Mutating a minibinder against an MBL fold hydrolase

The target was an MBL fold hydrolase from Pseudomonadota, possibly one domain of the full protein, and the starting design was a 68-residue minibinder. All structures and binding changes described here were computed rather than measured.

Target sequence: MADSAAAPETEIAPFELYALRYATHGGRKAKDNFLYADPHESGADLDYFIWLARRGEEVFVIDTGFGQEAADARGRTLLRRPVDALALLGVDASAVAQVVLTHLHYDHAGTLSDFPKARFHLQVDEAGHATGPCMCDAKARAPFDVENIVAYIRSLYDGRIEFHRGDVELASGLWLHAVPGHSAGLQAVRVFTERGWVVLASDATHFYANMERRNPFPVLYDEAALIRGYSRLLELAPSPNHIVPGHDPAVMRAYPASSTALEGIVVRLDAEPLPSWEVLAR

Starting binder: MKHTAAWYRRNERELRRELAALKARGATPADWERFKNYLRLFRPVIPPEAAERIRAELAEYVGGVDDV

Computed backbone of the complex, before any changes:
């Protein structure tokens, strides 16, 4: 593994990078967010994001979110459809050619059919796990939605899945990195921006606090791997402030809104954030 | 690992800048506890000697630093 992240190339044109908030879940206790938790402690809300990296004509959508049916079934508040969030940035989901799936849980692979022209980039180990014998166990399959797995299989048979193993340069300035633990084949996305390399951790760390405390989110595949994943994220980033957690409401407070009209909806991850200690909620 | 000494010292400078900002604004006890977690996050990516010095400075503002 030649790690170009440690020495960014002078000829890499930077991406614009966005977090798009499309759903939320409140009323949480600390035990919902931390495996090792005080039962009397309240917990931060869980926000749901998809991400967008773009550079000229190049567009990468990172994850697809979920729709209203999944929101109702799982008791989440859908603030807007993921495709409607993309439309706020002028991105037409029906024309998107490249989608990265960080993993196949319902809140990341929940609207594949809204991207009919896309090639989906996925780790081999994630696909194998989601269709393998562990899914006989109800607890193991709980964070997956069978209809999303069916949609993935249809996309596979349509020739629109590209499989990856480990660390992959998908484009100049955009890398995929296997960081298993939360799921069998979760991948982080490392994107070169005007402020340097930014690591979209997705569920390698749900909150800033999971990584800071080495106290993982309770929905996990392999606890030891997840904790090793925190060290991997720190290695991949120029500094800890370049790591973006997958579900932390603090992201919306740390990064500037894309515009005043998009406050609470879209933030610029290519802009300098406030440090997590200033903005962190439990 | 392929990170240079300069990378570690740049992270130290970042952490020290944030510590100085916190001191200057008269931070609450809760702010200091949150900063303690921030030091824990930075510990693997700054020089070990710097981590110990910052931990010692932090002791003036929090009840305990044994866990960082």
């Amino acid at each position: 593994m030649a790690d170009s992240a440690a020495a960014p190339e002078t000829e890499i044109a930077p991406f614009e990078l966005y977090a798009l908030r499309y759903a939320t879940h409140g009323g949480r206790k600390a035990k919902d967010n931390f495996l090792y938790a005080d039962p009397h402690e309240s917990g931060a809300d869980l926000d749901y994001f998809i991400w967008l990296a773009r550079r000229g004509e190049e567009v990468f959508v990172i994850d697809t979110g979920f729709g209203q049916e999944a929101a109702d079934a799982r008791g989440r508040t859908l603030l807007r459809r993921p495709v409607d969030a993309l439309a706020l940035l002028g991105v037409d989901a029906s024309a998107v050619a490249q989608v990265v799936l960080t993993h196949l849980h319902y809140d990341h692979a929940g609207t594949l059919s809204d991207f009919p022209k896309a090639r989906f980039h996925l780790q081999v180990d994630e696909a194998g796990h989601a269709t393998g014998p562990c899914m006989c166990d109800a607890k193991a399959r709980a964070p997956f939605d069978v209809e999303n797995i069916v949609a993935y299989i249809r996309s596979l048979y349509d020739g629109r899945i590209e499989f990856h193993r480990g660390d992959v340069e998908l484009a100049s300035g955009l890398w995929l990195h296997a960081v298993p633990g939360h799921s069998a084949g979760l991948q982080a996305v490392r994107v070169f921006t005007e402020r340097g390399w930014v690591v979209l951790a997705s569920d390698a760390t749900h909150f800033y606090a999971n990584m800071e405390r080495r106290n993982p989110f309770p929905v996990l595949y392999d606890e030891a791997a997840l904790i090793r994943g925190y060290s991997r994220l720190l290695e991949l980033a120029p500094s800890p402030n370049h790591i973006v957690p997958g579900h932390d409401p603090a992201v919306m407070r740390a990064y500037p809104a894309s515009s005043t009209a998009l406050e609470g909806i879209v933030v610029r991850l290519d802009a300098e954030p406030l440090p997590s200690w200033e903005v962190l909620a439990r | 690992m392929k990170h240079t000494a300069a990378w570690y010292r740049r992270n130290e400078r970042e952490l020290r800048r944030e510590l100085a900002a916190l001191k200057a604004r008269g931070a609450t006890p809760a702010d200091w506890e949150r900063f303690k977690n921030y030091l824990r996050l930075f510990r693997p990516v700054i020089p070990p000697e710097a981590a110990e010095r910052i931990r010692a400075e932090l002791a003036e503002y929090v009840g305990g630093v044994d866990d960082v």

The binder lay with two helices against the target's C-terminal region. Binder residues Glu18, Leu22 and Arg25 of helix 1, with Phe35 and Tyr38 of helix 2, surrounded the target's Trp277. The binder's Leu41, Phe42 and Val45 covered the target's Pro240, while its Met1, His3, Trp7, Asn11 and Glu14 followed the target from Glu235 to Asn241. Each variant was made from, and compared with, the best design so far.

Variant 1. The mutation p.Leu22Ile seemed to diminish predicted affinity greatly. In helix 1, Leu22 had packed against the target's Trp277, but the variant could not be docked with confidence. Isoleucine is just as hydrophobic, yet it branches nearer the backbone and favors helices less, so shape probably mattered here.

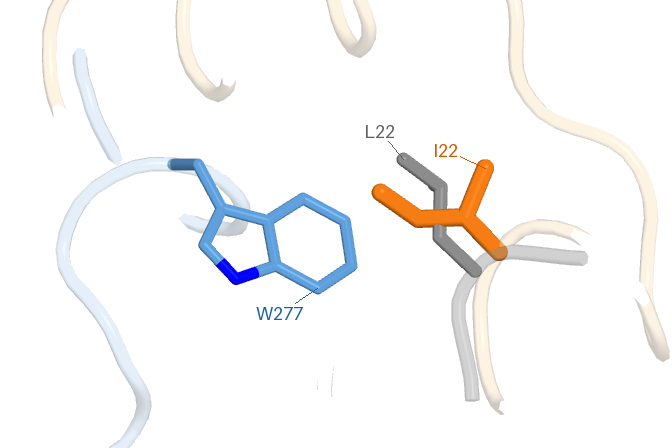
p.Leu22Ile laid onto the earlier pose beside target Trp277, with the old side chain gray, the new one orange and the target blue. Dashes in these pictures mark polar contacts in a single prediction; the text follows the consensus of the predictions, so the two can differ.

Variant 2. With p.Leu22Asn, computed binding came out far weaker than for the best design so far, and no reliable pose emerged. Asparagine is roughly the size of leucine, but its polar amide was presumably a poor substitute for hydrocarbon against the rings of the target's Trp277.

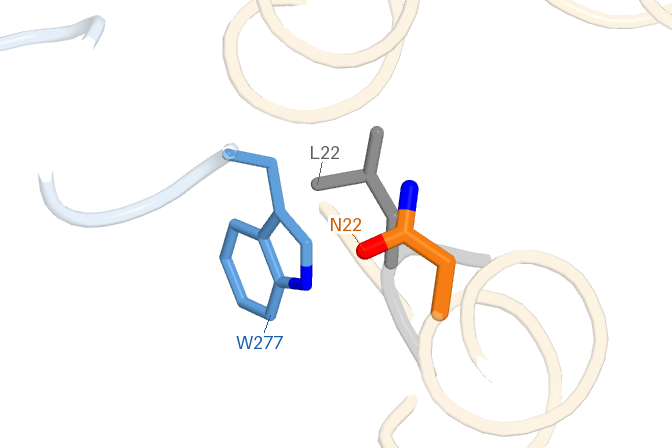
p.Leu22Asn beside target Trp277.

Variant 3. The p.Arg25Phe mutant was expected to bind much less avidly. Arg25, in helix 1, had rested against the target's Trp277, whereas the placement of the mutant was uncertain. A rigid phenyl ring may have been unable to mimic arginine's long, flexible chain, and it also lacked a positive charge to complement the target's nearby Glu278.

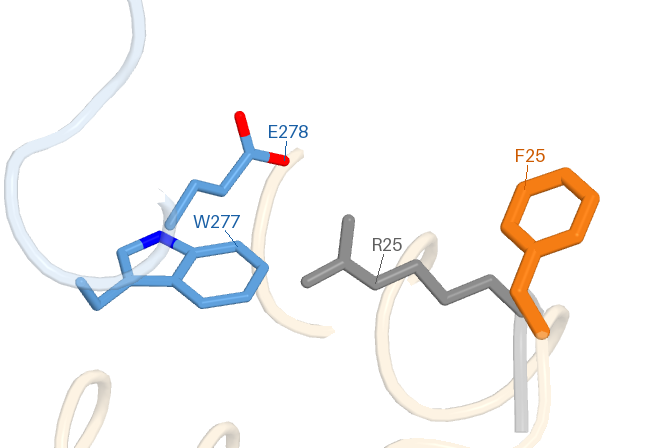
p.Arg25Phe laid onto the earlier pose, with target Trp277 and Glu278.

Variant 4. When p.Glu14Tyr was made, predicted binding was poorer. Glu14 had reached from helix 1 to hydrogen-bond with the target's Ser239 and Asn241. The variant gave no dependable complex, but a bulky ring with a single hydroxyl would probably struggle to replace both bonds of the carboxylate.

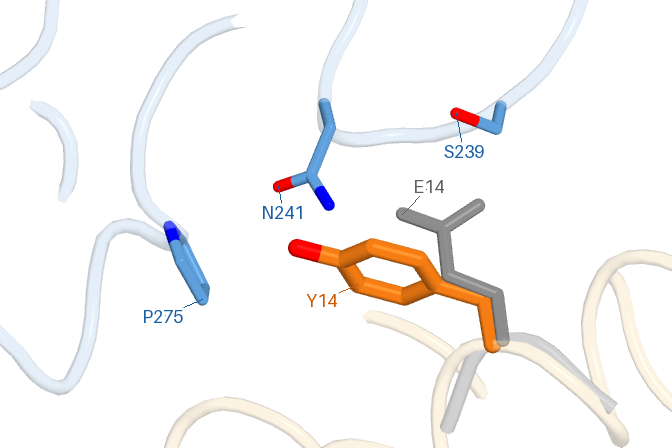
p.Glu14Tyr laid onto the earlier pose, with target Ser239, Asn241 and Pro275.

Variant 5. When p.Glu18Ile was introduced, modelled binding stayed about the same. Glu18, in helix 1, had packed on the target's Pro275 and Trp277, and isoleucine kept only the tryptophan contact. The binder's Arg17 and Arg34 gained salt bridges to the target's Glu278 and Glu212, respectively. However, hydrogen bonds from binder Glu14 to target Ser239 and from binder Tyr38 to target Asn241 disappeared, as did the packing of binder Leu41 on target Glu212. Gains and losses apparently cancelled, and the starting design was retained.

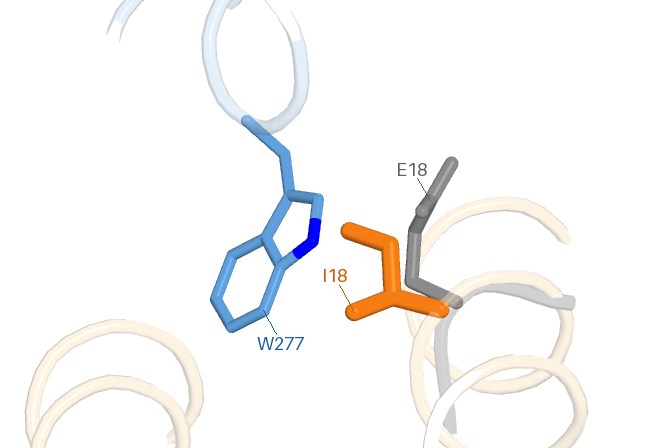
p.Glu18Ile beside target Trp277, with the old binder laid onto the new pose.

Variant 6. Once p.Leu22Ser was introduced, the predicted interaction weakened sharply, leaving no convincing binding mode. Small, polar serine probably could not cover the target's Trp277 as leucine had. Together, the three replacements suggested that this position needed both leucine's hydrophobicity and its shape.

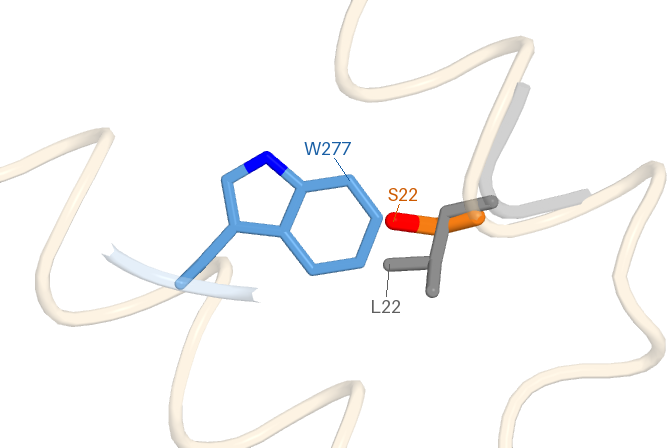
p.Leu22Ser laid onto the earlier pose beside target Trp277.

Variant 7. The mutation p.Phe35Met appeared to lower computed affinity. Phe35 had packed against the target's Trp277 from helix 2, and with methionine the pose became doubtful. Although nonpolar, methionine is slender and flexible, and it may have offered the tryptophan less support than a flat ring did.

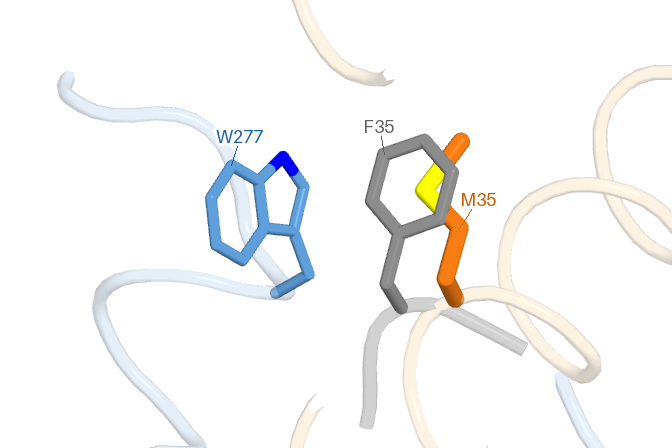
p.Phe35Met beside target Trp277.

Variant 8. With p.Trp7Tyr, predicted binding came out much weaker. Trp7, early in helix 1, had both packed on the target's Pro238 and hydrogen-bonded to its backbone. No trustworthy arrangement was found for the variant. Tyrosine has a smaller ring and a differently placed donor, so it probably could not do both jobs.

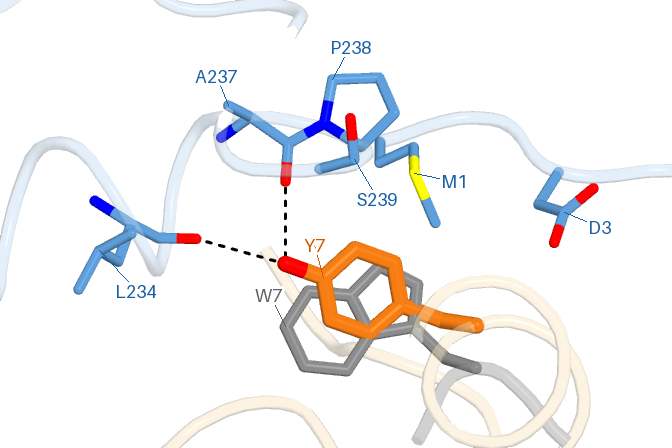
p.Trp7Tyr with target Met1, Asp3, Leu234, Ala237, Pro238 and Ser239.

Variant 9. The p.His3Gln mutant was predicted to bind far less avidly than the best design so far. His3, in the binder's N-terminal loop, had hydrogen-bonded to the backbone of the target's Glu235, and the mutant could not be positioned reliably. Glutamine can also donate hydrogen bonds, so the geometry of the imidazole ring may have mattered, although one contact hardly explained so large a loss.

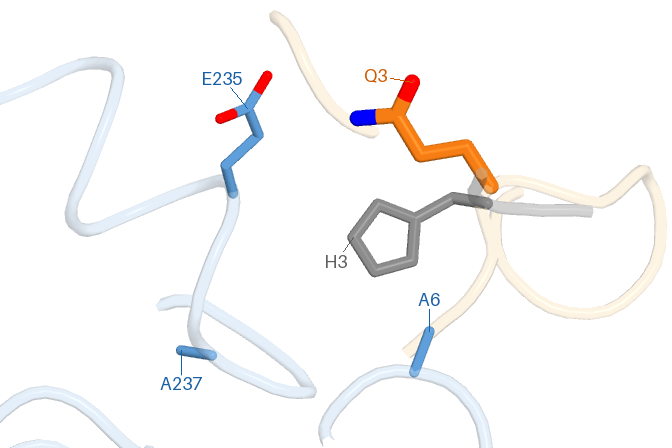
p.His3Gln laid onto the earlier pose, with target Ala6, Glu235 and Ala237.

Variant 10. When p.Asn37Asp was made, modelled binding was better. Asn37, in helix 2, had only grazed the target's Glu212 and Arg213. Aspartate, of nearly the same shape, formed a salt bridge with that arginine, which apparently outweighed the nearby like charge of the glutamate. Binder Glu18 also gained a hydrogen bond to target Trp277, while binder Leu41 lost contact with target Leu234. This variant became the best design so far.

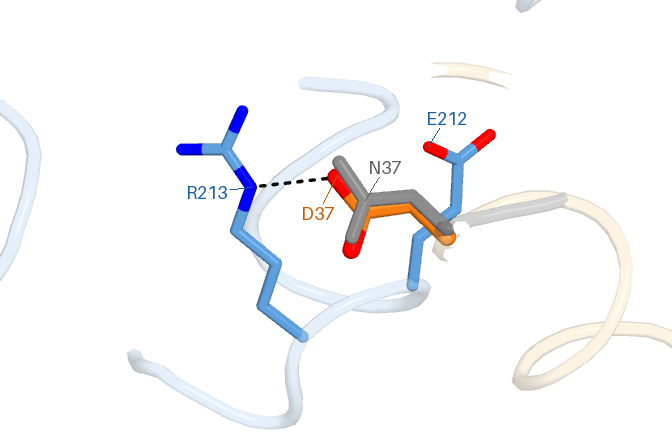
p.Asn37Asp with target Glu212 and Arg213.

Variant 11. When p.Arg34Tyr was added, predicted binding improved. Arg34, in helix 2, had packed on the target's Trp277, Leu280 and Ala281 and hydrogen-bonded to the tryptophan's backbone. Tyrosine gave up the bond but kept the packing, suggesting that an aromatic ring suited this nonpolar patch better than a charged chain. Elsewhere, binder Asn11 stopped packing on target Ser239, and binder Glu18 no longer sat close to the like charge of target Glu278, which may also have helped. The mutation was carried forward alongside p.Asn37Asp.

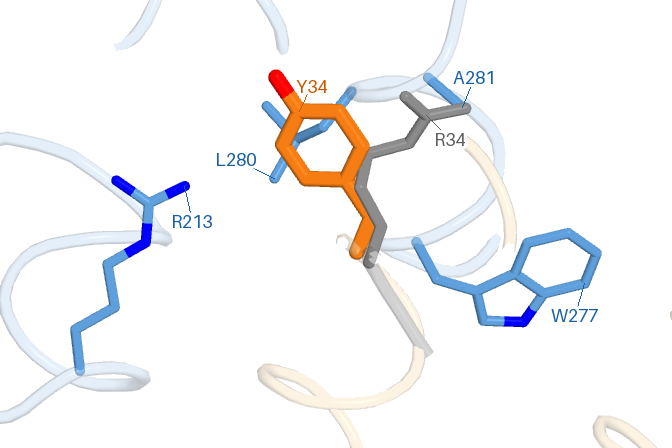
p.Arg34Tyr with target Arg213, Trp277, Leu280 and Ala281.

Variant 12. Once p.Glu18Leu was introduced, the computed interaction weakened greatly, and the complex could not be modelled with confidence. By this stage, Glu18 packed on the target's Pro275 and hydrogen-bonded to its Trp277, a bond that leucine's side chain could not make. Isoleucine had been tolerated in the starting design, where that bond was absent, so the difference may have reflected either the background or side-chain shape.

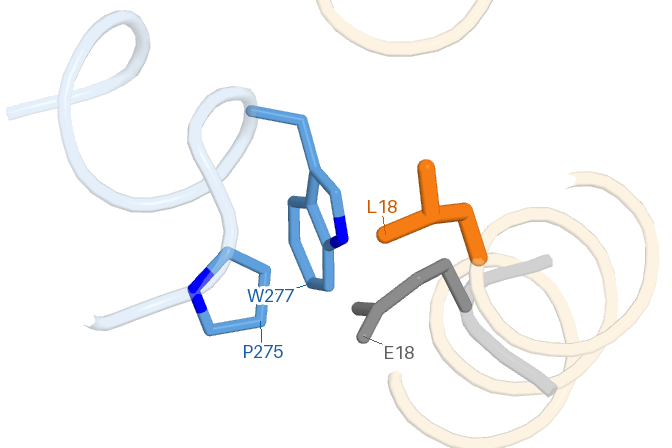
p.Glu18Leu with target Pro275 and Trp277.

Variant 13. The mutation p.Phe35Met, now made in the design carrying Tyr34 and Asp37, seemed to reduce predicted affinity severely. Phe35 had still packed on the target's Trp277, and methionine again left the pose unresolved. The same direction of change in two backgrounds supported a preference for the aromatic ring.

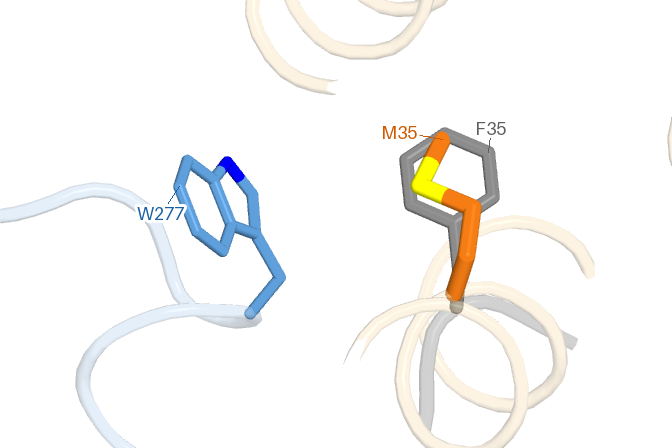
p.Phe35Met beside target Trp277.

Variant 14. With p.Glu18Asn, modelled binding came out stronger than for the best design so far. Asparagine preserved glutamate's packing on the target's Pro275 and its hydrogen bond to the target's Trp277, and it added packing against that tryptophan. The shorter, neutral amide seemed to fit more snugly while retaining the polarity that leucine and isoleucine lacked. It was kept, together with Tyr34 and Asp37.

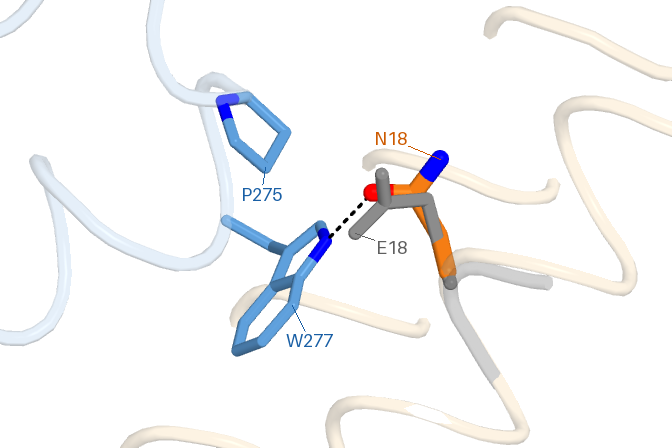
p.Glu18Asn with target Pro275 and Trp277.

Variant 15. The p.Arg40Tyr mutant was expected to bind less avidly. Arg40, in helix 2, had only brushed the target's Glu212, whereas tyrosine packed on the target's Arg214. Binder Asn11 and Leu41 regained packing on target Ser239 and Leu234, respectively, and binder Asp37 stopped packing on target Glu212. These contacts did not readily explain the decline, although removing a positive charge near the two acidic residues may have contributed.

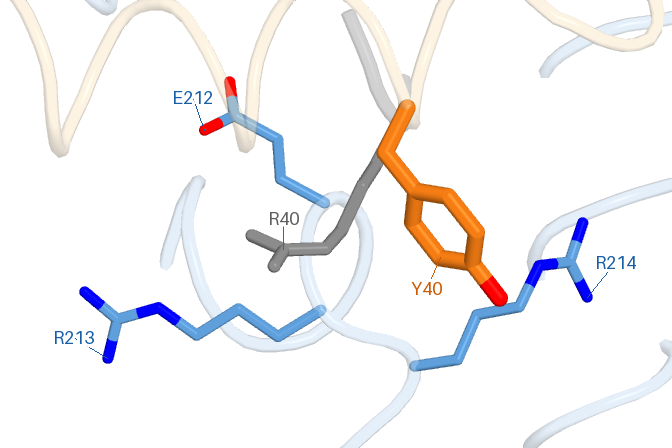
p.Arg40Tyr with target Glu212, Arg213 and Arg214.

Variant 16. When p.Tyr38Asp was made, predicted binding was far poorer, with no credible docking. From helix 2, Tyr38 had hydrogen-bonded to the target's Asn241 while packing on its Pro275 and Trp277. Aspartate was probably too short to span these residues and would have put a charge where a ring had lain.

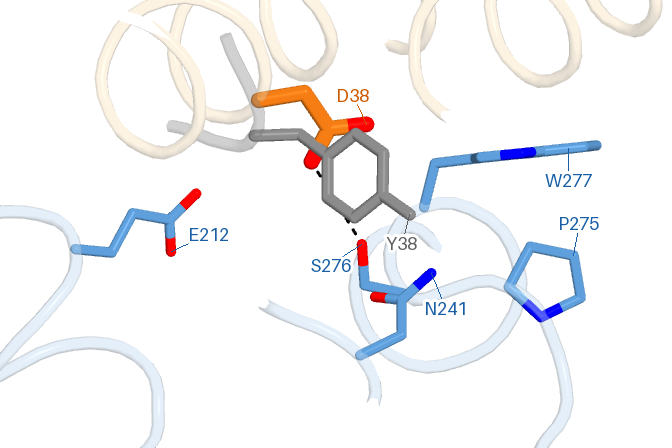
p.Tyr38Asp with target Glu212, Asn241, Pro275, Ser276 and Trp277.

Variant 17. When p.Asn11Ala was introduced, computed binding weakened drastically, and the binder's position became uncertain. Asn11, in helix 1, had only skimmed the target's Pro238, Ser239 and Pro240. Alanine removed its polar amide, but such light contacts did not account for the size of the effect.

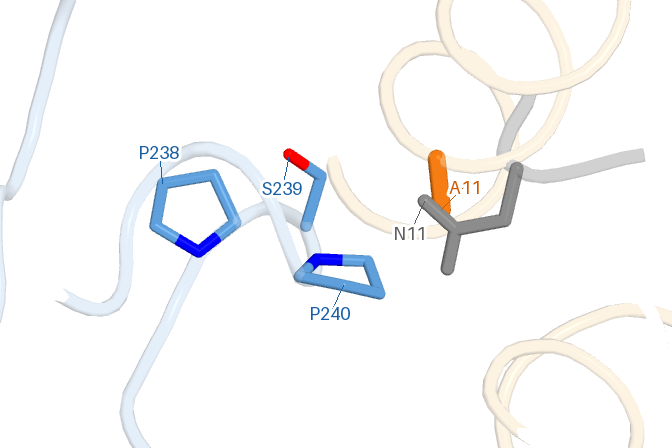
p.Asn11Ala with target Pro238, Ser239 and Pro240.

The best design overall was variant 14, p.Glu18Asn + p.Arg34Tyr + p.Asn37Asp. It had a confidently modelled interface and was predicted to bind far better than the starting design.

Final binder: MKHTAAWYRRNERELRRNLAALKARGATPADWEYFKDYLRLFRPVIPPEAAERIRAELAEYVGGVDDV

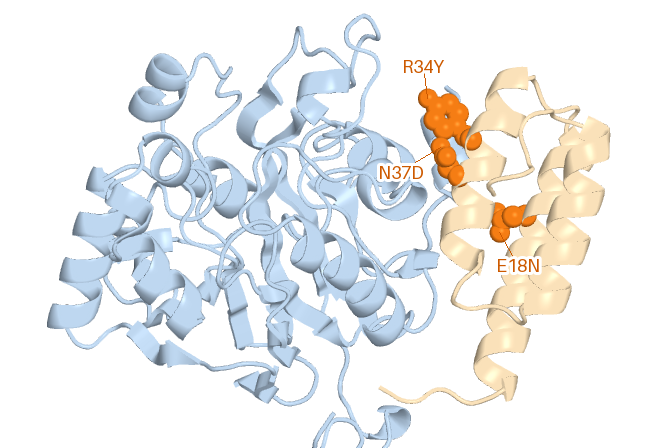
The whole final complex, with the target pale blue, the binder pale orange and the side chains that differ from the start as orange spheres.

The predictions favored a binder that enclosed the target's Trp277. This called for leucine at binder position 22, arginine at 25, which also paired with target Glu278, and a small neutral amide at 18. Aromatic rings at 34, 35 and 38 completed the enclosure, with Tyr34 extending over target Leu280 and Ala281, and Tyr38 bonding to target Asn241.

Along the neighboring stretch, the predictions favored well-placed hydrogen-bonding groups: binder His3 and Trp7 for the backbones of target Glu235 and Pro238, and binder Glu14 for target Asn241. An acidic side chain at binder position 37 suited target Arg213. The binder's nonpolar Leu41, Phe42 and Val45 covered target Pro240, although they were never varied.

The changes to avoid, by these predictions, were polar or beta-branched residues at binder position 22, leucine at 18, loss of the rings at 35 and 38, and aromatic replacements at 14, 25 and 40. Even apparently conservative swaps at 3 and 7, or trimming the lightly engaged Asn11, carried large predicted costs.